The target was a STAS domain-containing protein from Streptomyces: MTVPPFDSHAVTYLGAARVTLVGELDLDTAPCVWKSVAACLAEQPKSLRLDLTDVCFCDCAGVNALLGARRSVLRAGVELVVEGIGPQLARLLDLIGASDILLEGHVAVATVPARLG

The starting design was a 94-residue minibinder: GIKIYREGISDEFVRRLEEKLRPYADDLERMGISIRLRREGDYVVIEVWARNKKGEEVMFFGLRFRATVDPKYIINSIAVRVKLAINVLKEVEN

Here is the predicted structure of the unmutated complex.
């Protein structure tokens, strides 16, 4: 199956923002994430949900993009919920030491082999 | 200093890379970031390693370029990844 083109879609309704990411999150696609998050924050939402369910691959540049987005959301005083972290990303976060930051408030991930993606 | 390990890579390339990375030297040392460079046939292979918060060395990036690629492009690509590694490590420290 061909990997879908990267997409970053943002919607805000009644103070709740949602950013949905699709595809591979890496150095080339990171700016799309920041643009979508910035657009949501300009609406001054109470919360932002970052949905990673359809992210099929993420590398360390992708992790940097997620951490930068997180910092921006929290600095704006907006509640952040990260959901849909798959096993590849969870494994990478564990290896890097970023699990506690991005997995906070997330349902526990099943056993993930220690491996870089 | 800046930890660069090399095999089959010219001294001039390493000097230029060190110059490019000088603004980050303190962060690189504090975070245990090292760059490993080697020539493999027609390719230059680069790895950016860093120490995670458990004290383990982890490869953050692996890059591979044909040796005919402009050295300036390779050096800039390494510098981008070094900066990204620093940013990630700073976030996880707190």
């Amino acid at each position: 199956m061909t990997v879908p083109p990267f997409d970053s879609h943002a919607v805000t309704y009644l103070g709740a923002a949602r950013v949905t990411l699709v595809g591979e999150l890496d150095l080339d696609t990171a700016p799309c994430v920041w643009k979508s998050v910035a657009a949501c924050l300009a609406e001054q939402p109470k919360s932002l949900r970052l949905d990673l369910t359809d992210v099929c691959f993420c590398d360390c540049a992708g992790v940097n993009a997620l951490l930068g987005a997180r910092r921006s959301v929290l600095r704006a005083g907006v509640e952040l919920v990260v959901e849909g972290i798959g096993p590849q990303l969870a494994r990478l976060l564990d290896l890097i030491g970023a699990s506690d930051i991005l997995l906070e408030g997330h349902v526990a991930v099943a056993t993930v082999p220690a491996r870089l993606g | 200093g800046i930890k660069i390990y090399r095999e089959g890579i010219s001294d001039e390339f390493v000097r230029r890379l060190e110059e490019k990375l000088r603004p980050y030297a303190d962060d690189l040392e504090r975070m245990g970031i090292s760059i490993r460079l080697r020539r493999e046939g027609d390719y230059v292979v680069i790895e950016v390693w860093a120490r995670n918060k458990k004290g383990e060395e982890v490869m953050f990036f692996g890059l591979r370029f044909r040796a005919t690629v402009d050295p300036k492009y390779i050096i800039n690509s390494i510098a981008v990844r070094v900066k990204l590694a620093i940013n990630v490590l700073k976030e996880v420290e707190n």

The site combined nonpolar target residues, including L27, C60, A61, L67, L95, I96 and I101, with polar N64 and charged R71. From the binder's fourth strand, V58 met target L95, while F60 and F61 covered target C60; N52, on the third strand, hydrogen-bonded to the backbone of target L95. The binder's second helix supplied V80, L84, V88, E91 and V92.

All structures, and every verdict on binding, were computed rather than measured. Each candidate was built from the current lead, initially the starting design.

Computationally, the binder carrying R81->L/V92->T bound unfavorably compared with the current lead. On the second helix, R81 had only grazed target L27, whereas V92 had nestled against target G97, A98 and I101. No reliable pose emerged. Threonine's hydroxyl may have suited that nonpolar patch poorly, though neither change was tested alone.

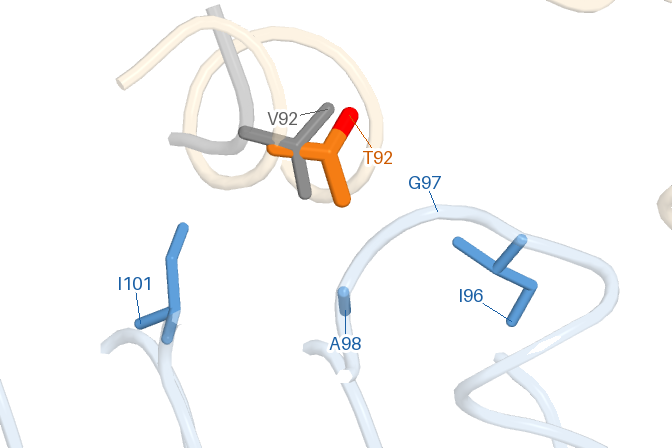
V92->T is overlaid on the earlier pose near target I96, G97, A98 and I101, with the old side chain gray, the new one orange and target residues blue. Each close-up shows one of several predicted models, with close polar atoms joined by dashes; a bond that most other predictions lack is treated as absent in the text.

Against the current lead, M59->R/V92->A likely lost on binding. Strand residue M59 had made no lasting target contact, and the candidate could not be placed with confidence. Alanine at 92 would fill less space beside target I101, but the new charge at 59 could also have mattered.

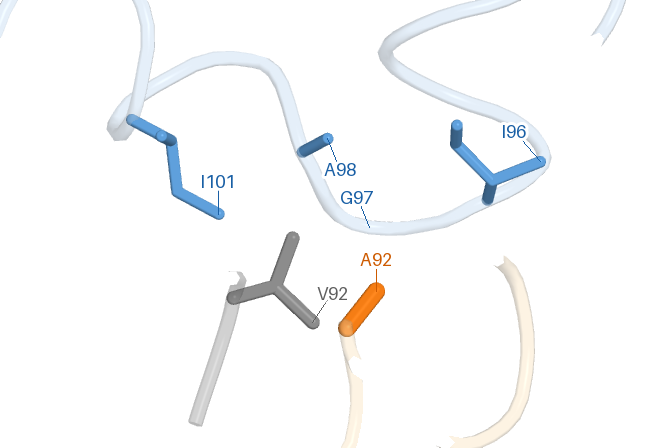
V92->A is shown with target I96, G97, A98 and I101.

After F61->W/N87->S, the binder showed a predicted loss in affinity relative to the current lead. Strand residue F61 had rested on target C60 and A61, while helix residue N87 had brushed target N64. The new pose was uncertain, so crowding by the larger tryptophan ring remained only a possibility.

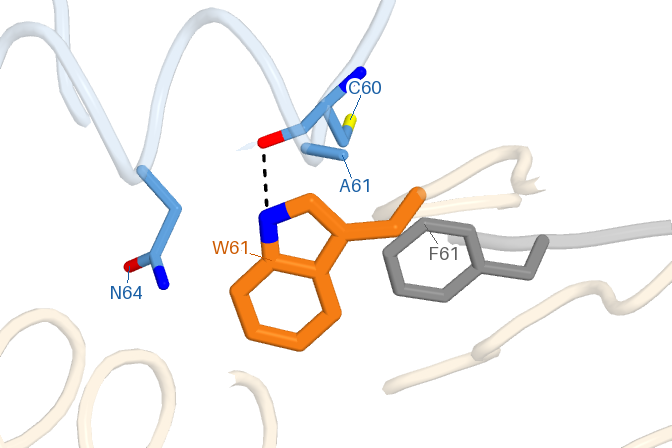
F61->W is shown with target C60, A61 and N64.

Following F61->L/L84->E, modelled binding was reduced, with no dependable pose. Both original side chains had touched target A61, and L84 had also reached target N64 from the helix. Burying a glutamate costs favorable interactions with water, which could explain the loss, as could removing the aromatic ring.

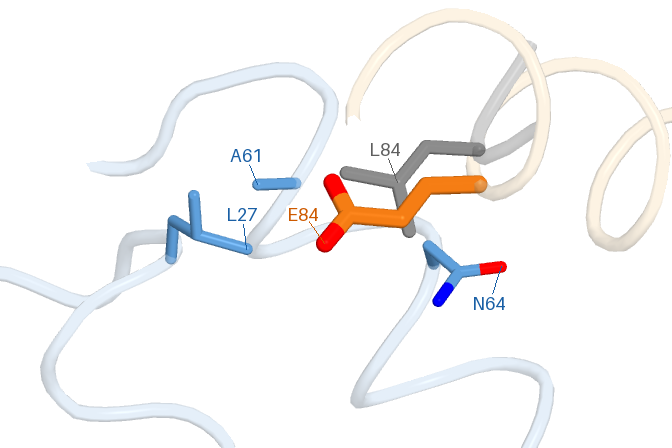
L84->E is overlaid on the earlier pose near target L27, A61 and N64.

Once V88->N was made, the binder was expected to grip the target more loosely than the current lead did. V88 had leaned from the helix onto target N64. Asparagine is more polar and is poor at forming helices; either property might have hurt, but no trustworthy pose was available to check.

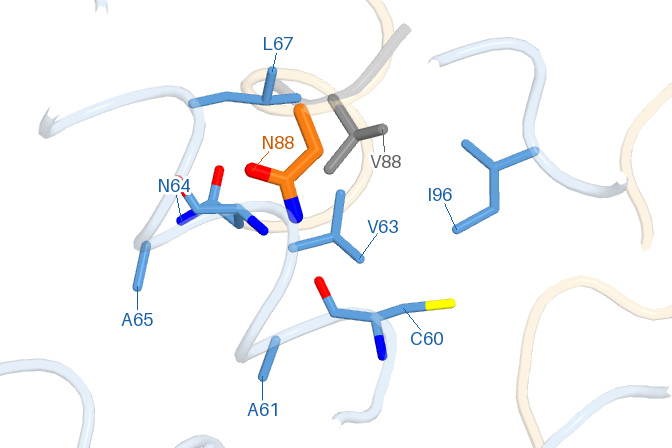
V88->N is overlaid on the earlier pose near target C60, A61, N64 and L67.

Computationally, the L84->T/V92->Y candidate compared unfavorably with the current lead, and its placement was unresolved. Threonine offered less nonpolar surface to target A61 and N64, while tyrosine may have been too large for valine's spot against target G97, A98 and I101.

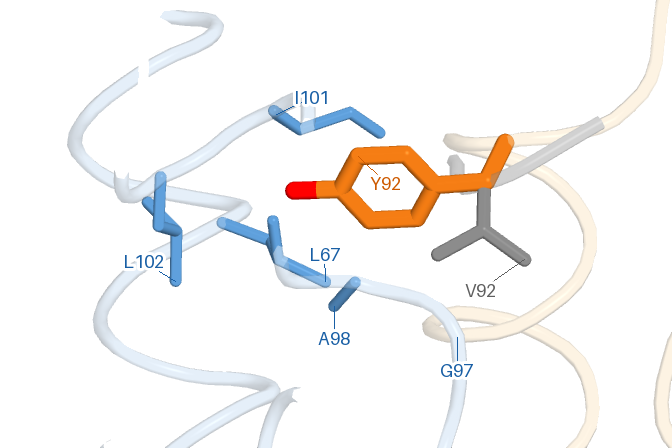
V92->Y is overlaid on the earlier pose near target G97, A98 and I101.

Against the current lead, L84->I likely won on binding by a wide margin. Isoleucine kept the contacts with target A61 and N64 and added target C60. It matches leucine in size but branches nearer the backbone, so the benefit probably came from a closer fit in shape. This candidate became the current lead.

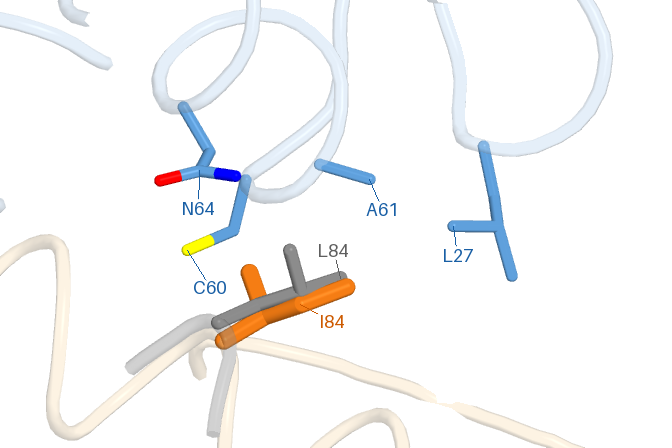
L84->I is shown with target L27, C60, A61 and N64.

After R81->E/E91->D, predicted affinity fell far below that of the current lead. E91 had lain against target L67 and formed a salt bridge with target R71. Aspartate keeps the charge but may have been too short to reach. With no credible pose, and a charge also reversed near target L27, the cause stayed open.

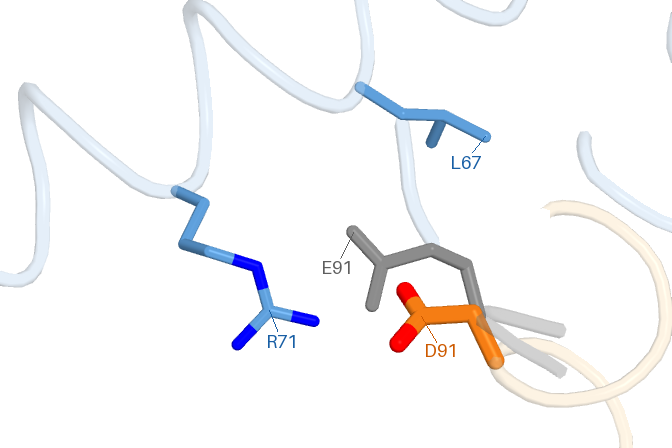
E91->D is overlaid on the earlier pose near target L67 and R71.

Following N87->H, computed binding was sharply reduced. Histidine only skimmed target N64, just as asparagine had, so the contacts did not explain the loss at this helix position.

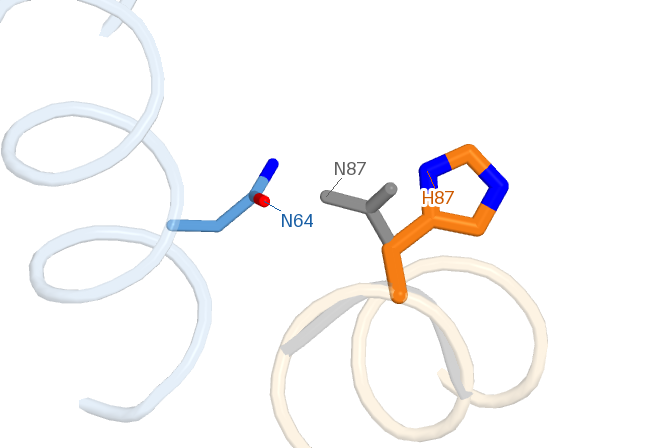
N87->H is shown with target N64.

Once F60->L/E91->W was made, the binder was predicted to grip more tightly than the current lead did, and its pose shifted. F60 had touched target C60 and I96; L60 stayed against C60 and formed a backbone-to-backbone hydrogen bond with it. W91 exchanged target L67 and the R71 salt bridge for target I101.

Elsewhere, binder V58 gained target L92, M59 gained target F57, and F61 moved from target C60 and A61 to D59, while binder N52 lost its hydrogen bond. The smaller leucine perhaps let the strand approach more closely, though neither change was isolated. Both were carried forward.

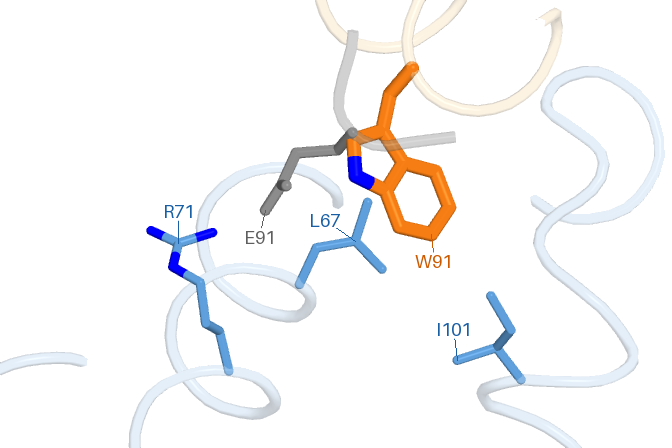
E91->W is shown with target L67, R71 and I101.

Computationally, the binder carrying A50->Y/E93->H bound favorably compared with the current lead. On the third strand, A50 had scarcely reached target L95, whereas Y50 pressed on target I96. On the helix, H93 hydrogen-bonded to the backbone of that same isoleucine, where E93 had lacked a steady partner. Either new contact could have helped.

Binder N52 also regained its bond to target L95, E56 met that leucine, and V88 moved from target I96 to C60. Binder M59 and L89 lost target F57 and L95, respectively. This candidate became the current lead.

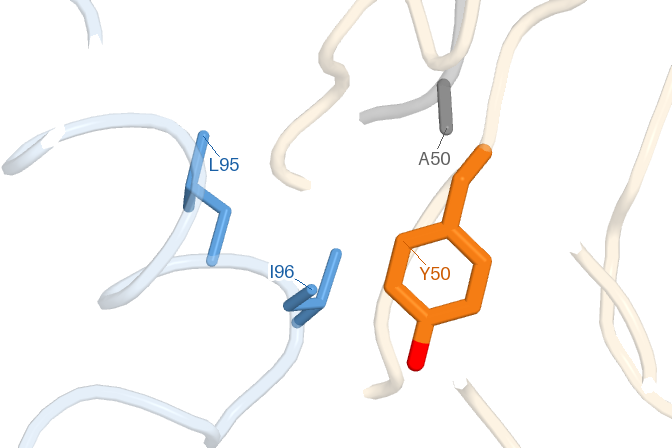
A50->Y is shown with target L95 and I96.

Against the current lead, L60->Y/I84->S likely lost heavily on binding, and no convincing pose was found. A bulky tyrosine might have disrupted the backbone bond to target C60, while serine would have removed most of the nonpolar surface facing target A61 and N64.

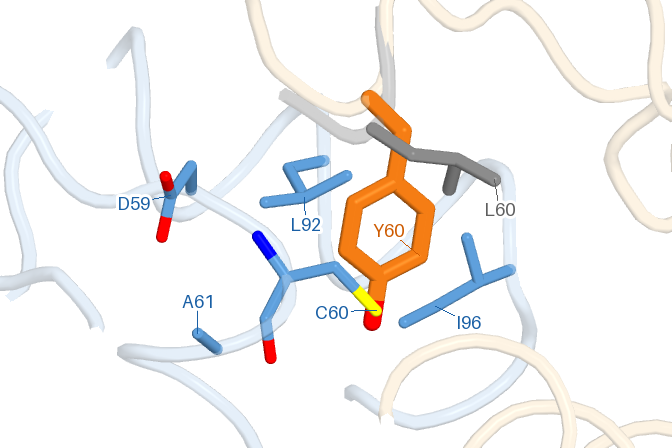
L60->Y is overlaid on the earlier pose near target C60, L92 and I96.

After E12->D/W91->E, the binder showed a predicted gain in affinity over the current lead. Position 12, on the first helix, had no stable target contact in either form. W91 had by then settled on target L67; glutamate kept that contact, lay along target R71 and restored the salt bridge, plausibly the source of the gain.

Binder F61 also recovered target C60 and A61, while R81 lost target L27 and a salt bridge to target D28, and A85 eased off target C60. Both changes were kept.

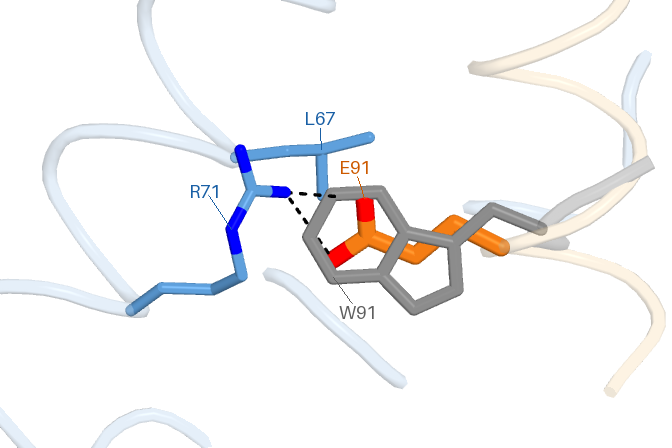
W91->E is shown with target L67 and R71.

Following L60->V/E91->R, modelled binding was reduced. Valine preserved both the packing and the backbone bond at target C60. Arginine hydrogen-bonded to target N64 but put a positive charge beside target R71, so replacing attraction with repulsion seemed the likelier cause.

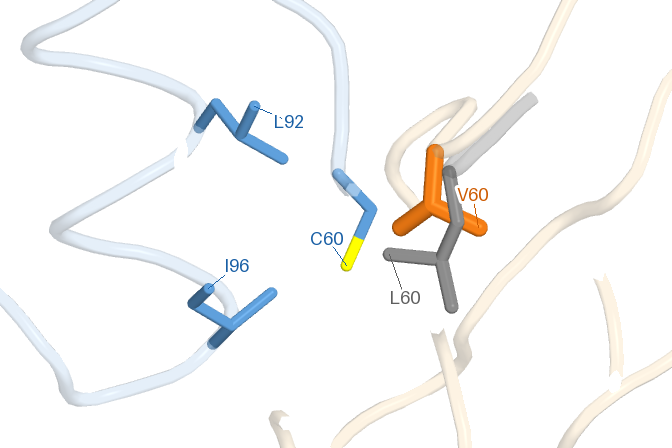
L60->V is shown with target C60, L92 and I96.

Once Y50->V/E91->Y was made, the binder was expected to hold the target more loosely than the current lead did. V50 hardly reached target I96, and Y91 lay on target L67 and I101 without a salt bridge. Binder N52 also lost its bond to target L95. Any of these losses could have contributed.

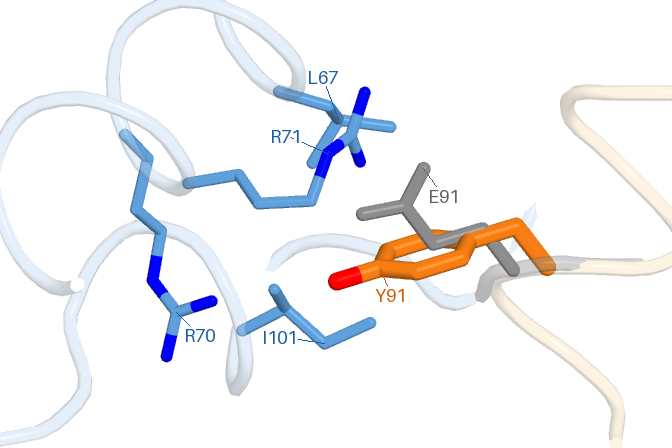
E91->Y is shown with target L67, R70, R71 and I101.

Computationally, the E57->M/A85->R candidate bound far less favorably than the current lead. Strand residue E57 had lightly touched target L95, as helix residue A85 had target C60. A small residue can mark a tight space, so arginine may not have fitted, but the pose was too uncertain to tell.

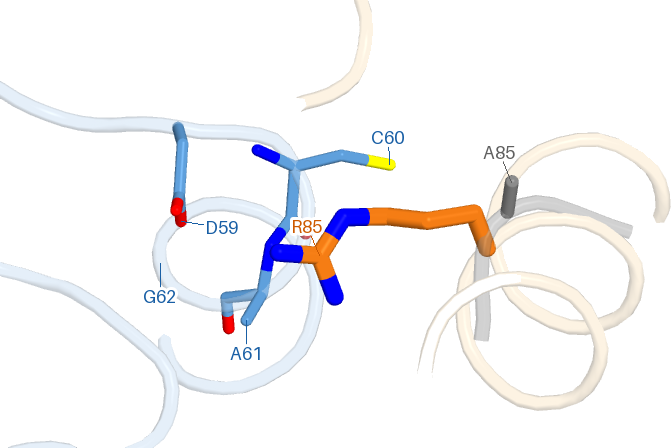
A85->R is overlaid on the earlier pose near target D59, C60, A61 and G62.

Against the current lead, L60->M/V92->I likely tied on binding. Methionine retained leucine's interactions with target C60, I92 added target I96 to valine's contacts, and binder I84 picked up target C60. These conservative changes appeared to be tolerated together, but the extra contacts brought no clear advantage and neither change was kept.

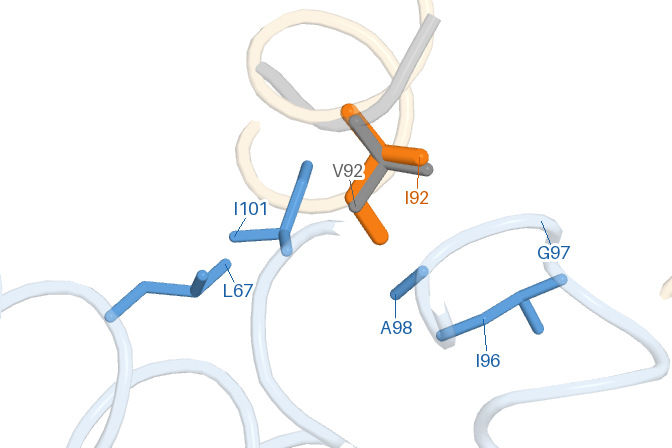
V92->I is shown with target L67, I96, G97, A98 and I101.

After F61->D/L89->M, the binder showed a large predicted loss in affinity relative to the current lead. On the helix, M89 touched target I96 as leucine had. F61 had covered target D59, C60 and A61; aspartate gave up that packing and set a negative charge near target D59, probably the greater problem.

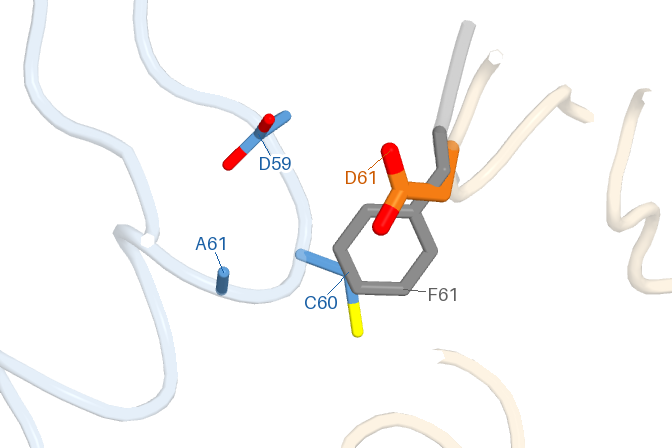
F61->D is shown with target D59, C60 and A61.

The best design overall carried A50->Y/F60->L/L84->I/E93->H/E12->D, with position 91 back at its original glutamate. It had a confidently modelled interface and was predicted to bind far better than the starting design.

Its sequence was: GIKIYREGISDDFVRRLEEKLRPYADDLERMGISIRLRREGDYVVIEVWYRNKKGEEVMLFGLRFRATVDPKYIINSIAVRVKIAINVLKEVHN

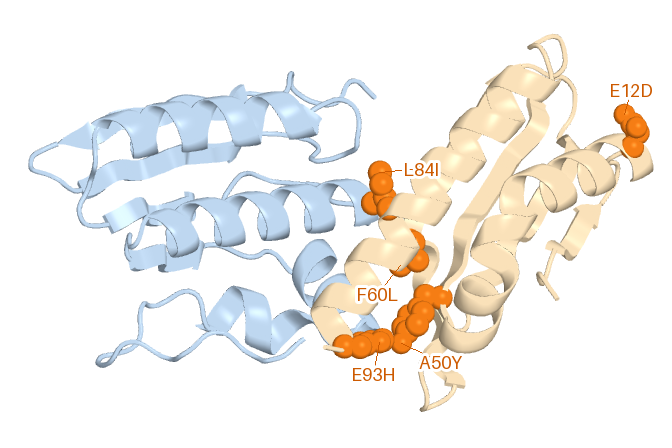
The final complex is shown with the target pale blue, the binder pale orange and side chains that differ from the start as orange spheres.

For this target, the predictions favored closely fitted nonpolar side chains supported by backbone hydrogen bonds and a salt bridge. Around target C60, A61 and N64, that meant isoleucine at binder position 84, valine at 88, phenylalanine at 61, and leucine or perhaps methionine at 60. Along target L95 to I101, the favored combination was tyrosine at binder position 50, nonpolar V58 and L89, valine or isoleucine at 92, and N52 and H93 bonding to the target's backbone. Opposite target R71, glutamate at binder position 91 appeared best suited.

The predictions disfavored candidates that placed like charges beside target D59 or R71, polar side chains at binder positions 84, 88 or 92, or extra bulk at 61, 85 or 87. Most of these lessons came from paired changes; only the preference for isoleucine at 84 and the penalties for asparagine at 88 and histidine at 87 rested on single ones.